Researcher: What surface does the binder cover on this bacterial FAD/NAD(P)-binding domain-containing protein? The starting design is a 68-residue minibinder.

Target sequence: MYDVIVLGAGAAGLSAALYATRRALKTVVLNKEFGGQTATTLAIENYPGIERIEGPELMVRFKAQAEKYGAKVLNDPATSILKLEDTFTVTGQSGKTYETKTIILAFGKTPRRLNVPGEAEFANKGVVYCATCDAPLFAGKDVAVIGGGNSGVDAALLLSKIAQQVYLVHRRDEFKAEQILVDRLKQSANVKLILNSAIDTIYGNGLVSGIKIKDLTTDQVSDLAVQGVFVEIGYEVTADFLPDGIKLNEAGEVIIDAFNYTSCPGIFAAGDSTSVPYKQTVISAGEGAKAALSAYNYIQGATPGSEISDHNLNWS

Starting binder: HEPTADELLLMIFDLRDEYARQEQRYFNLIVRDPANPERHLGEFLAYRRRYLAREAELKRRYNERIAQ

Predicted complex (target, then binder):
């Protein structure tokens, strides 16, 4: 029986593990992608106390610090959570089960997938989930942007300055994006709106060469020649294995209060998957620490936010 | 034979796929071999520097071809 299972080994998760183990809580971190977004960063120059550090090195330091106090970090990503009366059972990808009193959700958010033929084959080979990262590679090419929210309209506006032709494909005839952005998009000479339509298929030969689009009002399918597909339909929190009733906001982020409590007693959250609006390594580390302290208070039966004496704290 | 712009773009994407696989391999070693995390980190960072140099060179060649 664990006291805390931390799901994710990024800045939030490893910080949570450190703070939990310093409270003498029996803690395991179930990891899918070590280091999260921070580990993919080339260099970090805005973490107070360290002038410059590479992202992977910072996360190795976080891991080492948490392990010093007895945290375990395992490559066994969670695939299900079963809520029992007083505890939880987490099943890992290995099929191994882990029992715990509390859970800290510290996995990042994942871009939503279209789940259409060709998407997986061409992922990062013409199917793009970060417009600002890859837009320059599509200079002078025809591209499709999928999604009618702020992120989709912003991506289409960015690409209108780079690509030859931009097609914005949206399932509705109304946008969720801010009207001023939509108005700018409609004024762009090289942007065509394809409304009431969904992407059906992505195809190509080594590189994307086109898509099939289904008109949702007629069910007719047509071809569109494009060399890039920019997927901007939001992101998903790992909803498949979360207990029913964990509340998410419209952006699909886990709603937390000031003490990192979720809507499910005994489950806390920290980091990029939460409703916290700032996505920075130092903030994720702080949120992880808060979630761990709240999990400790919860196990002790204390009021949220109460300061419980830390008898194991060593200031040498 | 000088690669076309499309061939260079595919080379960039293939390089990124290989980097993702190697990144995961090194990160798995960091987790699975807790006695030597600094060695695996050092090897990864050396590999990443080589990857970044190669990616930058391919992107430079690609930009030259699309400007022609």
């Amino acid at each position: 029986m664990y006291d805390v299972i931390v799901l994710g080994a990024g800045a939030a998760g490893l910080s949570a593990a450190l703070y939990a183990t310093r409270r003498a809580l029996k803690t395991v971190v179930l990891n899918k992608e070590f280091g999260g977004q921070t580990a993919t960063t080339l260099a970090i120059e805005n973490y107070p106390g360290i002038e410059r550090i590479e992202g992977p090195e910072l996360m190795v330091r976080f891991k080492a610090q948490a392990e010093k106090y007895g945290a375990k970090v395992l490559n066994d990503p969670a695939t299900s959570i079963l809520k029992l009366e007083d505890t939880f059972t987490v099943t890992g990808q290995s099929g191994k089960t882990y029992e715990t009193k509390t859970i800290i959700l510290a996995f990042g958010k994942t871009p939503r997938r279209l789940n259409v033929p060709g998407e997986a084959e061409f992922a990062n080979k013409g199917v793009v989930y970060c417009a600002t990262c890859d837009a320059p590679l599509f200079a002078g090419k025809d591209v499709a942007v999928i999604g009618g929210g702020n992120s989709g309209v912003d991506a289409a506006l960015l690409l209108s300055k780079i690509a030859q032709q931009v097609y914005l494909v949206h399932r509705r005839d109304e946008f969720k994006a801010e009207q001023i952005l939509v108005d700018r998009l409609k004024q762009s000479a090289n942007v065509k709106l394809i409304l009431n339509s969904a992407i059906d298929t992505i195809y190509g030969n080594g590189l994307v060469s086109g898509i099939k689009i289904k008109d949702l009002t007629t069910d007719q399918v047509s071809d569109l020649a494009v060399q890039g597909v920019f997927v901007e339909i939001g992101y998903e929190v790992t909803a498949d294995f979360l207990p029913d009733g964990i509340k998410l906001n419209e952006a699909g982020e886990v709603i937390i209060d000031a003490f990192n409590y979720t809507s499910c007693p005994g489950i806390f959250a920290a980091g990029d998957s939460t409703s916290v609006p700032y996505k920075q390594t130092v903030i994720s580390a702080g949120e992880g620490a808060k979630a761990a302290l709240s999990a400790y208070n919860y196990i002790q039966g204390a009021t949220p936010g109460s300061e419980i004496s830390d008898h194991n704290l060593n200031w040498s | 034979h000088e690669p076309t712009a499309d061939e260079l773009l595919l080379m960039i994407f293939d390089l990124r796929d290989e980097y993702a696989r190697q990144e995961q391999r090194y990160f798995n070693l960091i987790v699975r071999d807790p006695a030597n995390p600094e060695r695996h980190l050092g090897e990864f960072l050396a590999y990443r520097r080589r990857y970044l140099a190669r990616e930058a060179e391919l992107k430079r060649r690609y930009n030259e071809r699309i400007a022609q």

Modeller: The structures and binding effects I describe are all computed, not measured. The binder's two helices cover two patches of the target. One centres on L137 and L207, bordered by the charged K125, D134 and K141. The other includes the nonpolar F34, P56 and V60, with E54 and N75 nearby.

Researcher: The first round is L45->P, in the binder's second helix, where leucine rests against target E54 and P56. What happens to binding?

Modeller: It is predicted to deteriorate sharply, so L45 stays. The variant has no reliable bound arrangement. Proline lacks a backbone amide hydrogen and probably distorts the helix, so this may say more about the fold than about leucine's contacts.

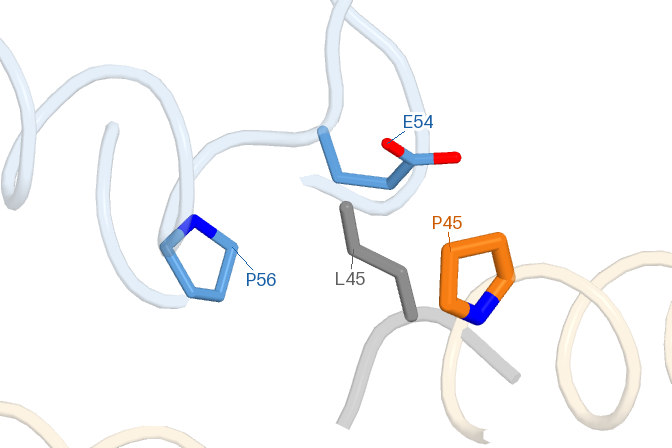
L45->P beside target E54 and P56, with the old side chain gray, the new one orange and target residues blue. Throughout, dashed lines are the polar contacts of just the one model drawn; only those that persist from model to model count as bonds in the text.

Researcher: Binder D14, in the first helix, forms a salt bridge with target K125. Would D14->A bind less well than the starting design?

Modeller: Yes, less well by prediction, and D14 is kept. Alanine makes no lasting contact, and binder D17 also loses its bridge to K125. The two aspartates, about a helical turn apart, may hold that lysine together.

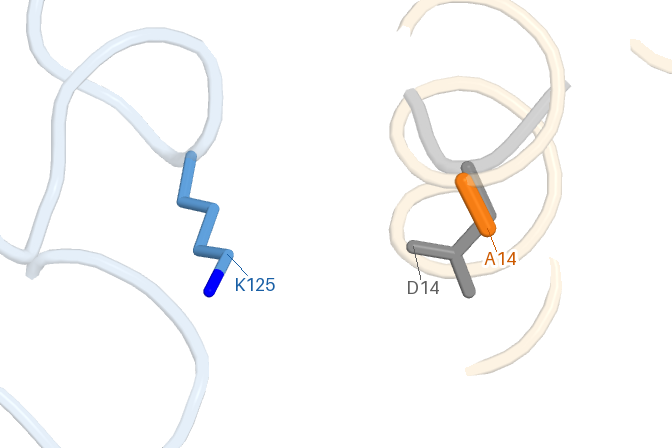
D14->A, shown with target K125.

Researcher: Binder E23, in the first helix, only grazes target A39 and T40. Is E23->Y an upgrade or a downgrade?

Modeller: A predicted downgrade, so E23 remains. Tyrosine hydrogen-bonds to the backbone of target F34 and lies against A39. However, binder F27 loses contact with A39, and binder I30 and V31 lose F34. The bulky ring may gain its contacts by displacing more useful ones.

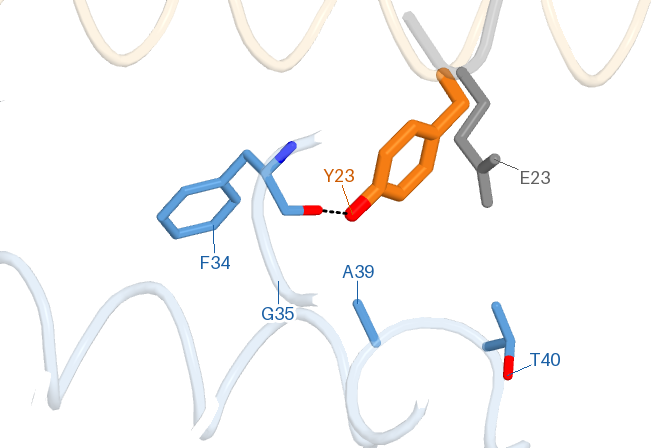
E23->Y, shown with target F34, G35, A39 and T40.

Researcher: Binder I66, near the end of the second helix, just brushes target A139. True or false: I66->V binds less tightly than the best design so far.

Modeller: False; modelled binding is roughly equal, and I66 stays. Valine brushes A139 just as lightly, so the missing carbon probably contributes little.

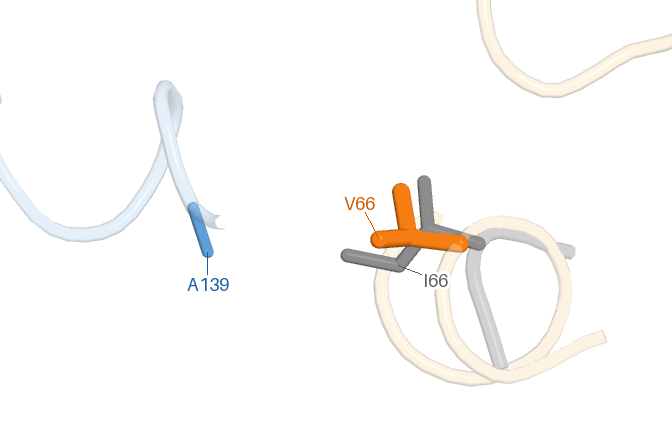
I66->V, shown with target A139.

Researcher: Consider E38->F in the second helix, where the glutamate has no consistent contact with the target. Does it raise, lower or preserve binding?

Modeller: It raises predicted binding, and the replacement is carried forward. Phenylalanine settles against target V60, R61 and A64. Valine, alanine and the hydrocarbon stretch of arginine offer a nonpolar surface on that helix, which probably suits a ring better than a carboxylate.

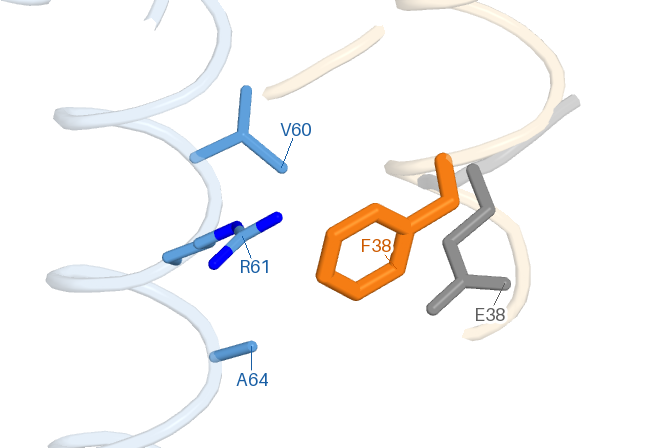
E38->F, shown with target V60, R61 and A64.

Researcher: Binder R32, in the first helix, has no regular partner on the target. Is R32->D bad news for binding?

Modeller: No, the prediction is good news, and D32 joins F38 in the best design so far. Aspartate hydrogen-bonds to target N75, and the backbone of binder N28 gains a bond to it too. A short side chain that accepts hydrogen bonds seems to suit this asparagine's amide better than a long, flexible arginine.

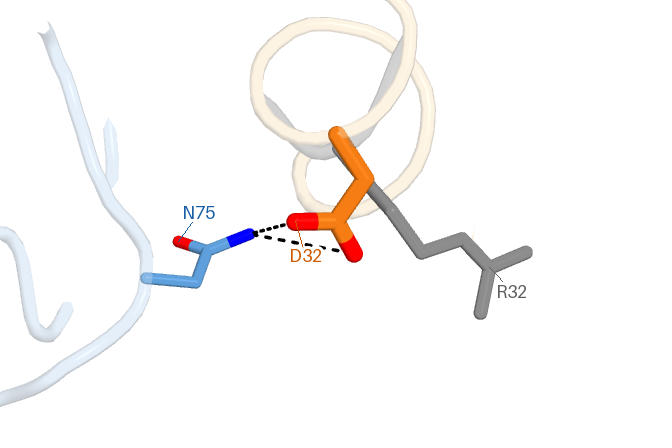
R32->D, shown with target N75.

Researcher: Binder D17, in the first helix, pairs its charge with target K125. What happens to binding with D17->W?

Modeller: It is expected to deteriorate, so D17 is retained. Tryptophan gives up the salt bridge and only skims target N124, although binder Q24 gains a hydrogen bond to the backbone of target K32. As with D14, losing an acidic partner for the lysine is the likely cost.

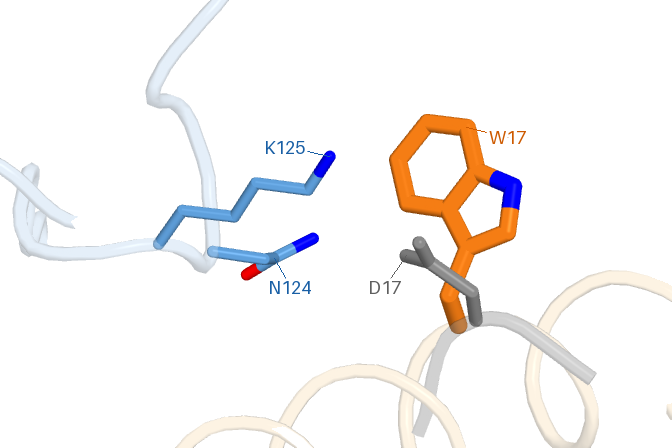
D17->W, shown with target N124 and K125.

Researcher: Binder R48, in the second helix, forms a salt bridge with target E54, touches L42 and P56, and hydrogen-bonds to the L42 backbone. Would R48->V bind less well?

Modeller: No, about as well in the predictions, and R48 stays. Valine keeps only the packing against target L42, while binder L45 loses contact with target P56. The contacts don't explain why so much can go at so little cost.

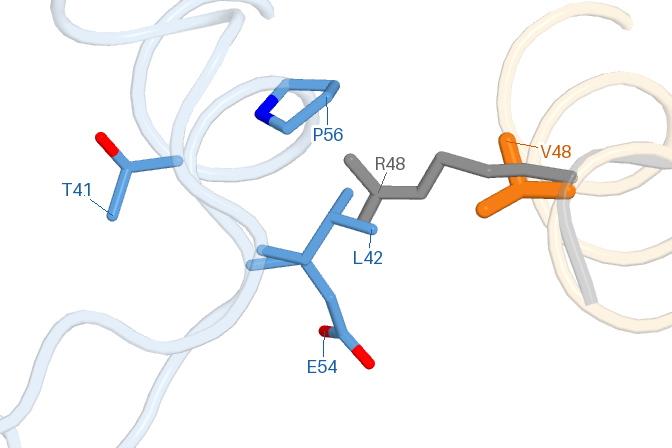
R48->V, shown with target T41, L42, E54 and P56.

Researcher: Binder N63, in the second helix, hardly reaches target P136. Is N63->F an upgrade or a downgrade?

Modeller: Neither; it is computed to be a sideways move and is not adopted. The ring lies against target P136 and L137. Binder F13 gains contacts with target N124 and L137, and binder D14 bridges to target K125, while binder L45 loses target P56. Extra contacts need not add up to stronger predicted binding.

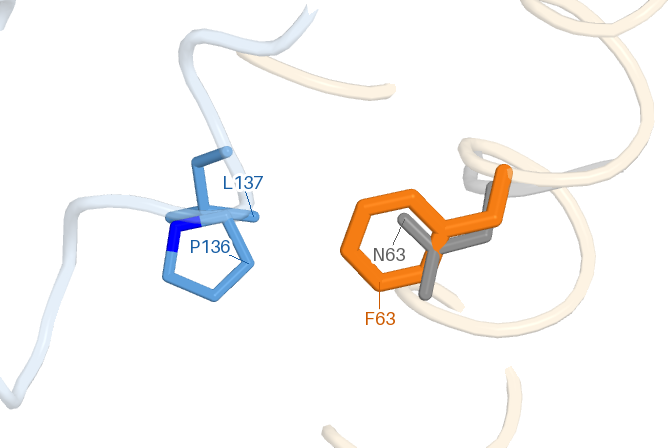
N63->F, shown with target P136 and L137.

Researcher: This round returns to binder F38, which covers target V60, R61 and A64. True or false: F38->Y binds less tightly.

Modeller: False; predicted binding is roughly equal, and F38 remains. Tyrosine keeps only the V60 contact, and binder L45 loses target P56. Since both rings serve, covering V60 may be the main benefit of an aromatic residue here.

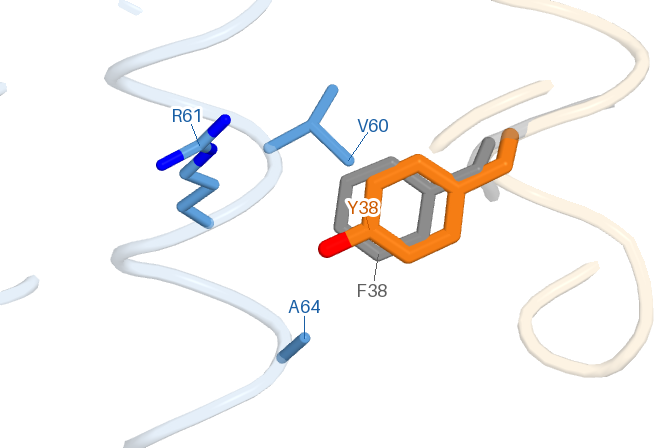
F38->Y, shown with target V60, R61 and A64.

Researcher: Consider F27->I in the first helix, where phenylalanine sits against target F34, A39 and P56. Does it raise, lower or preserve binding?

Modeller: It lowers modelled binding, so F27 is kept. Isoleucine reaches only F34. Binder I30 loses target F34, binder V31 loses target L74, and binder N28 loses its backbone bond to target N75. New hydrogen bonds from binder R16 and R48 to the target backbone, at N124 and T40 respectively, apparently fail to compensate. The broad ring probably spans this patch in a way that a shorter, branched side chain cannot.

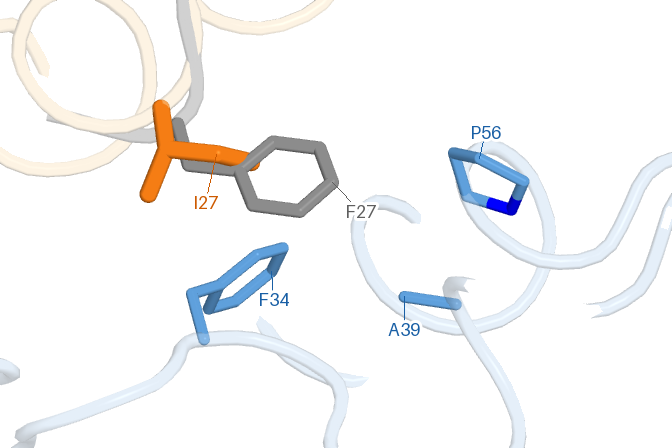
F27->I, shown with target F34, A39 and P56.

Researcher: Back at binder E23, with its faint contact with target A39 and T40, is E23->D bad news?

Modeller: Yes, it is bad news for predicted binding, and E23 stays. Aspartate keeps the charge but has no persistent target contact. With tyrosine also worse, glutamate's length or its greater tendency to form helices may matter, though such sparse contacts cannot settle the reason.

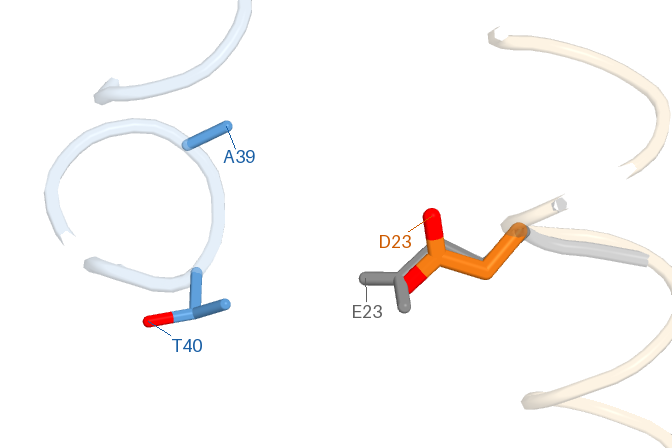
E23->D, shown with target A39 and T40.

Researcher: Binder F13, in the first helix, leans on target K125 and L207. What happens to binding with F13->Y?

Modeller: It is predicted to stay level, so F13 remains. Tyrosine preserves both contacts and adds a hydrogen bond to the backbone of target G126, while binder F38 loses target R61. The new bond may merely repay the cost of taking polar groups out of water.

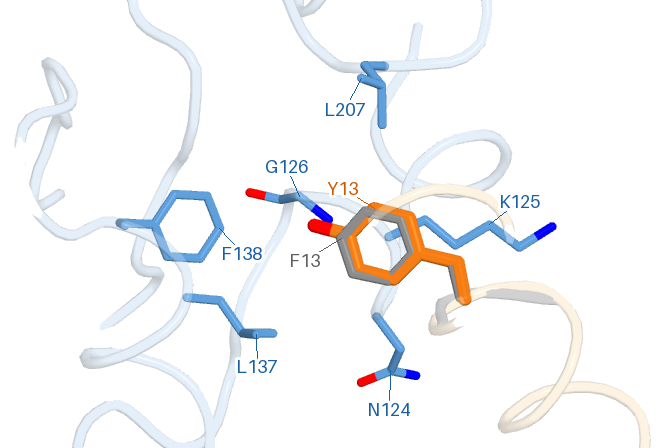
F13->Y, shown with target N124, K125, G126, L137, F138 and L207.

Researcher: Binder P37, early in the second helix, makes only glancing contact with target V60 and K63. Would P37->Q bind less well than the best design so far?

Modeller: No, it is predicted to bind better, and Q37 is carried forward. Glutamine rests on target V60 and hydrogen-bonds to K63 and E67, although binder N28 loses its backbone bond to target N75. An amide can accept a hydrogen bond from lysine and donate one to glutamate, which probably explains the fit.

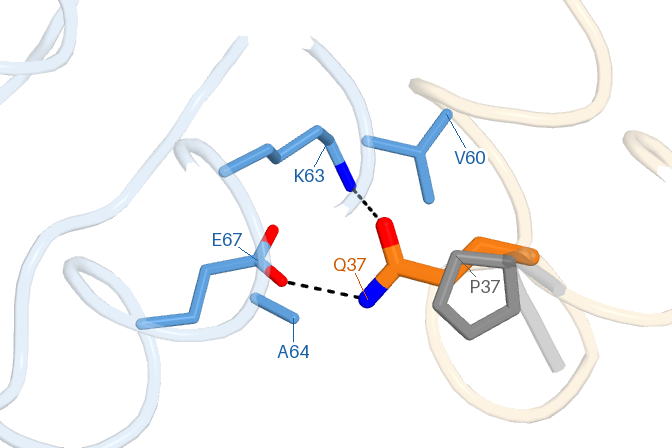
P37->Q, shown with target V60, K63, A64 and E67.

Researcher: Binder N28, in the first helix, now only brushes target N75. Is N28->D an upgrade or a downgrade?

Modeller: Neither, according to the prediction, so N28 stays. Aspartate makes a hydrogen bond to N75, but binder D32 already engages that residue, and another acidic partner may add little.

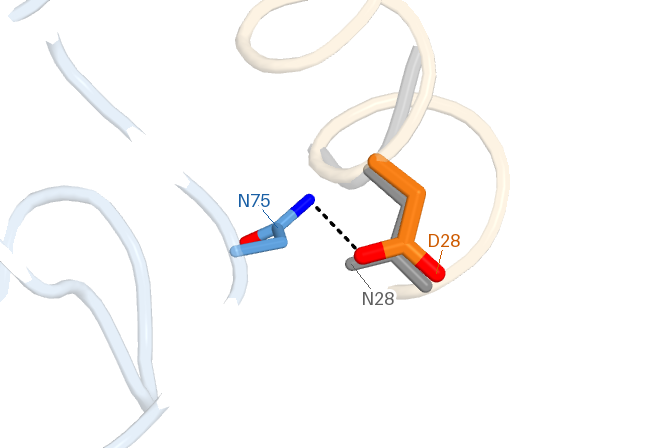
N28->D, shown with target N75.

Researcher: Which design ranks best overall?

Modeller: The one combining R32->D, P37->Q and E38->F, which is predicted to bind far better than the start.

Its sequence is: HEPTADELLLMIFDLRDEYARQEQRYFNLIVDDPANQFRHLGEFLAYRRRYLAREAELKRRYNERIAQ

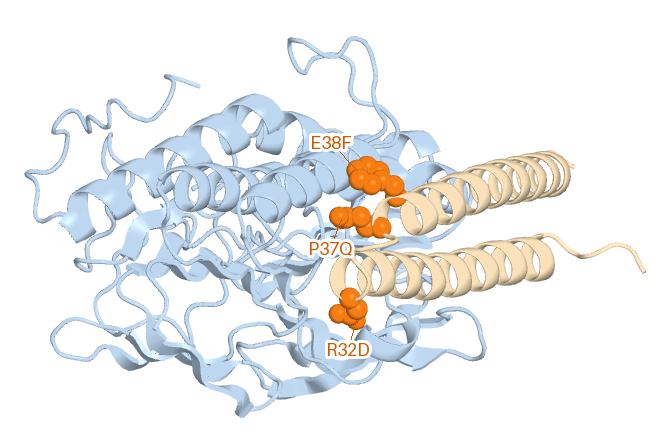
The whole final complex, with the target pale blue, the binder pale orange and the side chains from R32->D, P37->Q and E38->F as orange spheres.

Researcher: What does this target want from a binder?

Modeller: The predictions favor nonpolar cover of both patches, with well-matched polar partners around them. At one patch, binder L9, L10, F13 and Y62 cover target L137 and L207, and either phenylalanine or tyrosine serves at position 13. Aspartates at binder positions 14 and 17 are favored near target K125, although only D17 bridges to it in the final model. Binder D6 and R16 pair with target K141 and D134, but their importance is untested.

At the other patch, the predictions favor phenylalanine at binder position 27 against target F34, A39 and P56, with binder I30, V31 and L41 packing nearby. They also favor an aromatic ring at binder position 38 over target V60, glutamine at 37 for target K63 and E67, and aspartate at 32 for target N75.

They argue against proline at binder position 45, isoleucine at 27, losing either aspartate near target K125, and exchanging binder E23 for tyrosine or aspartate. The replacements tried at binder positions 28, 48, 63 and 66 make little predicted difference.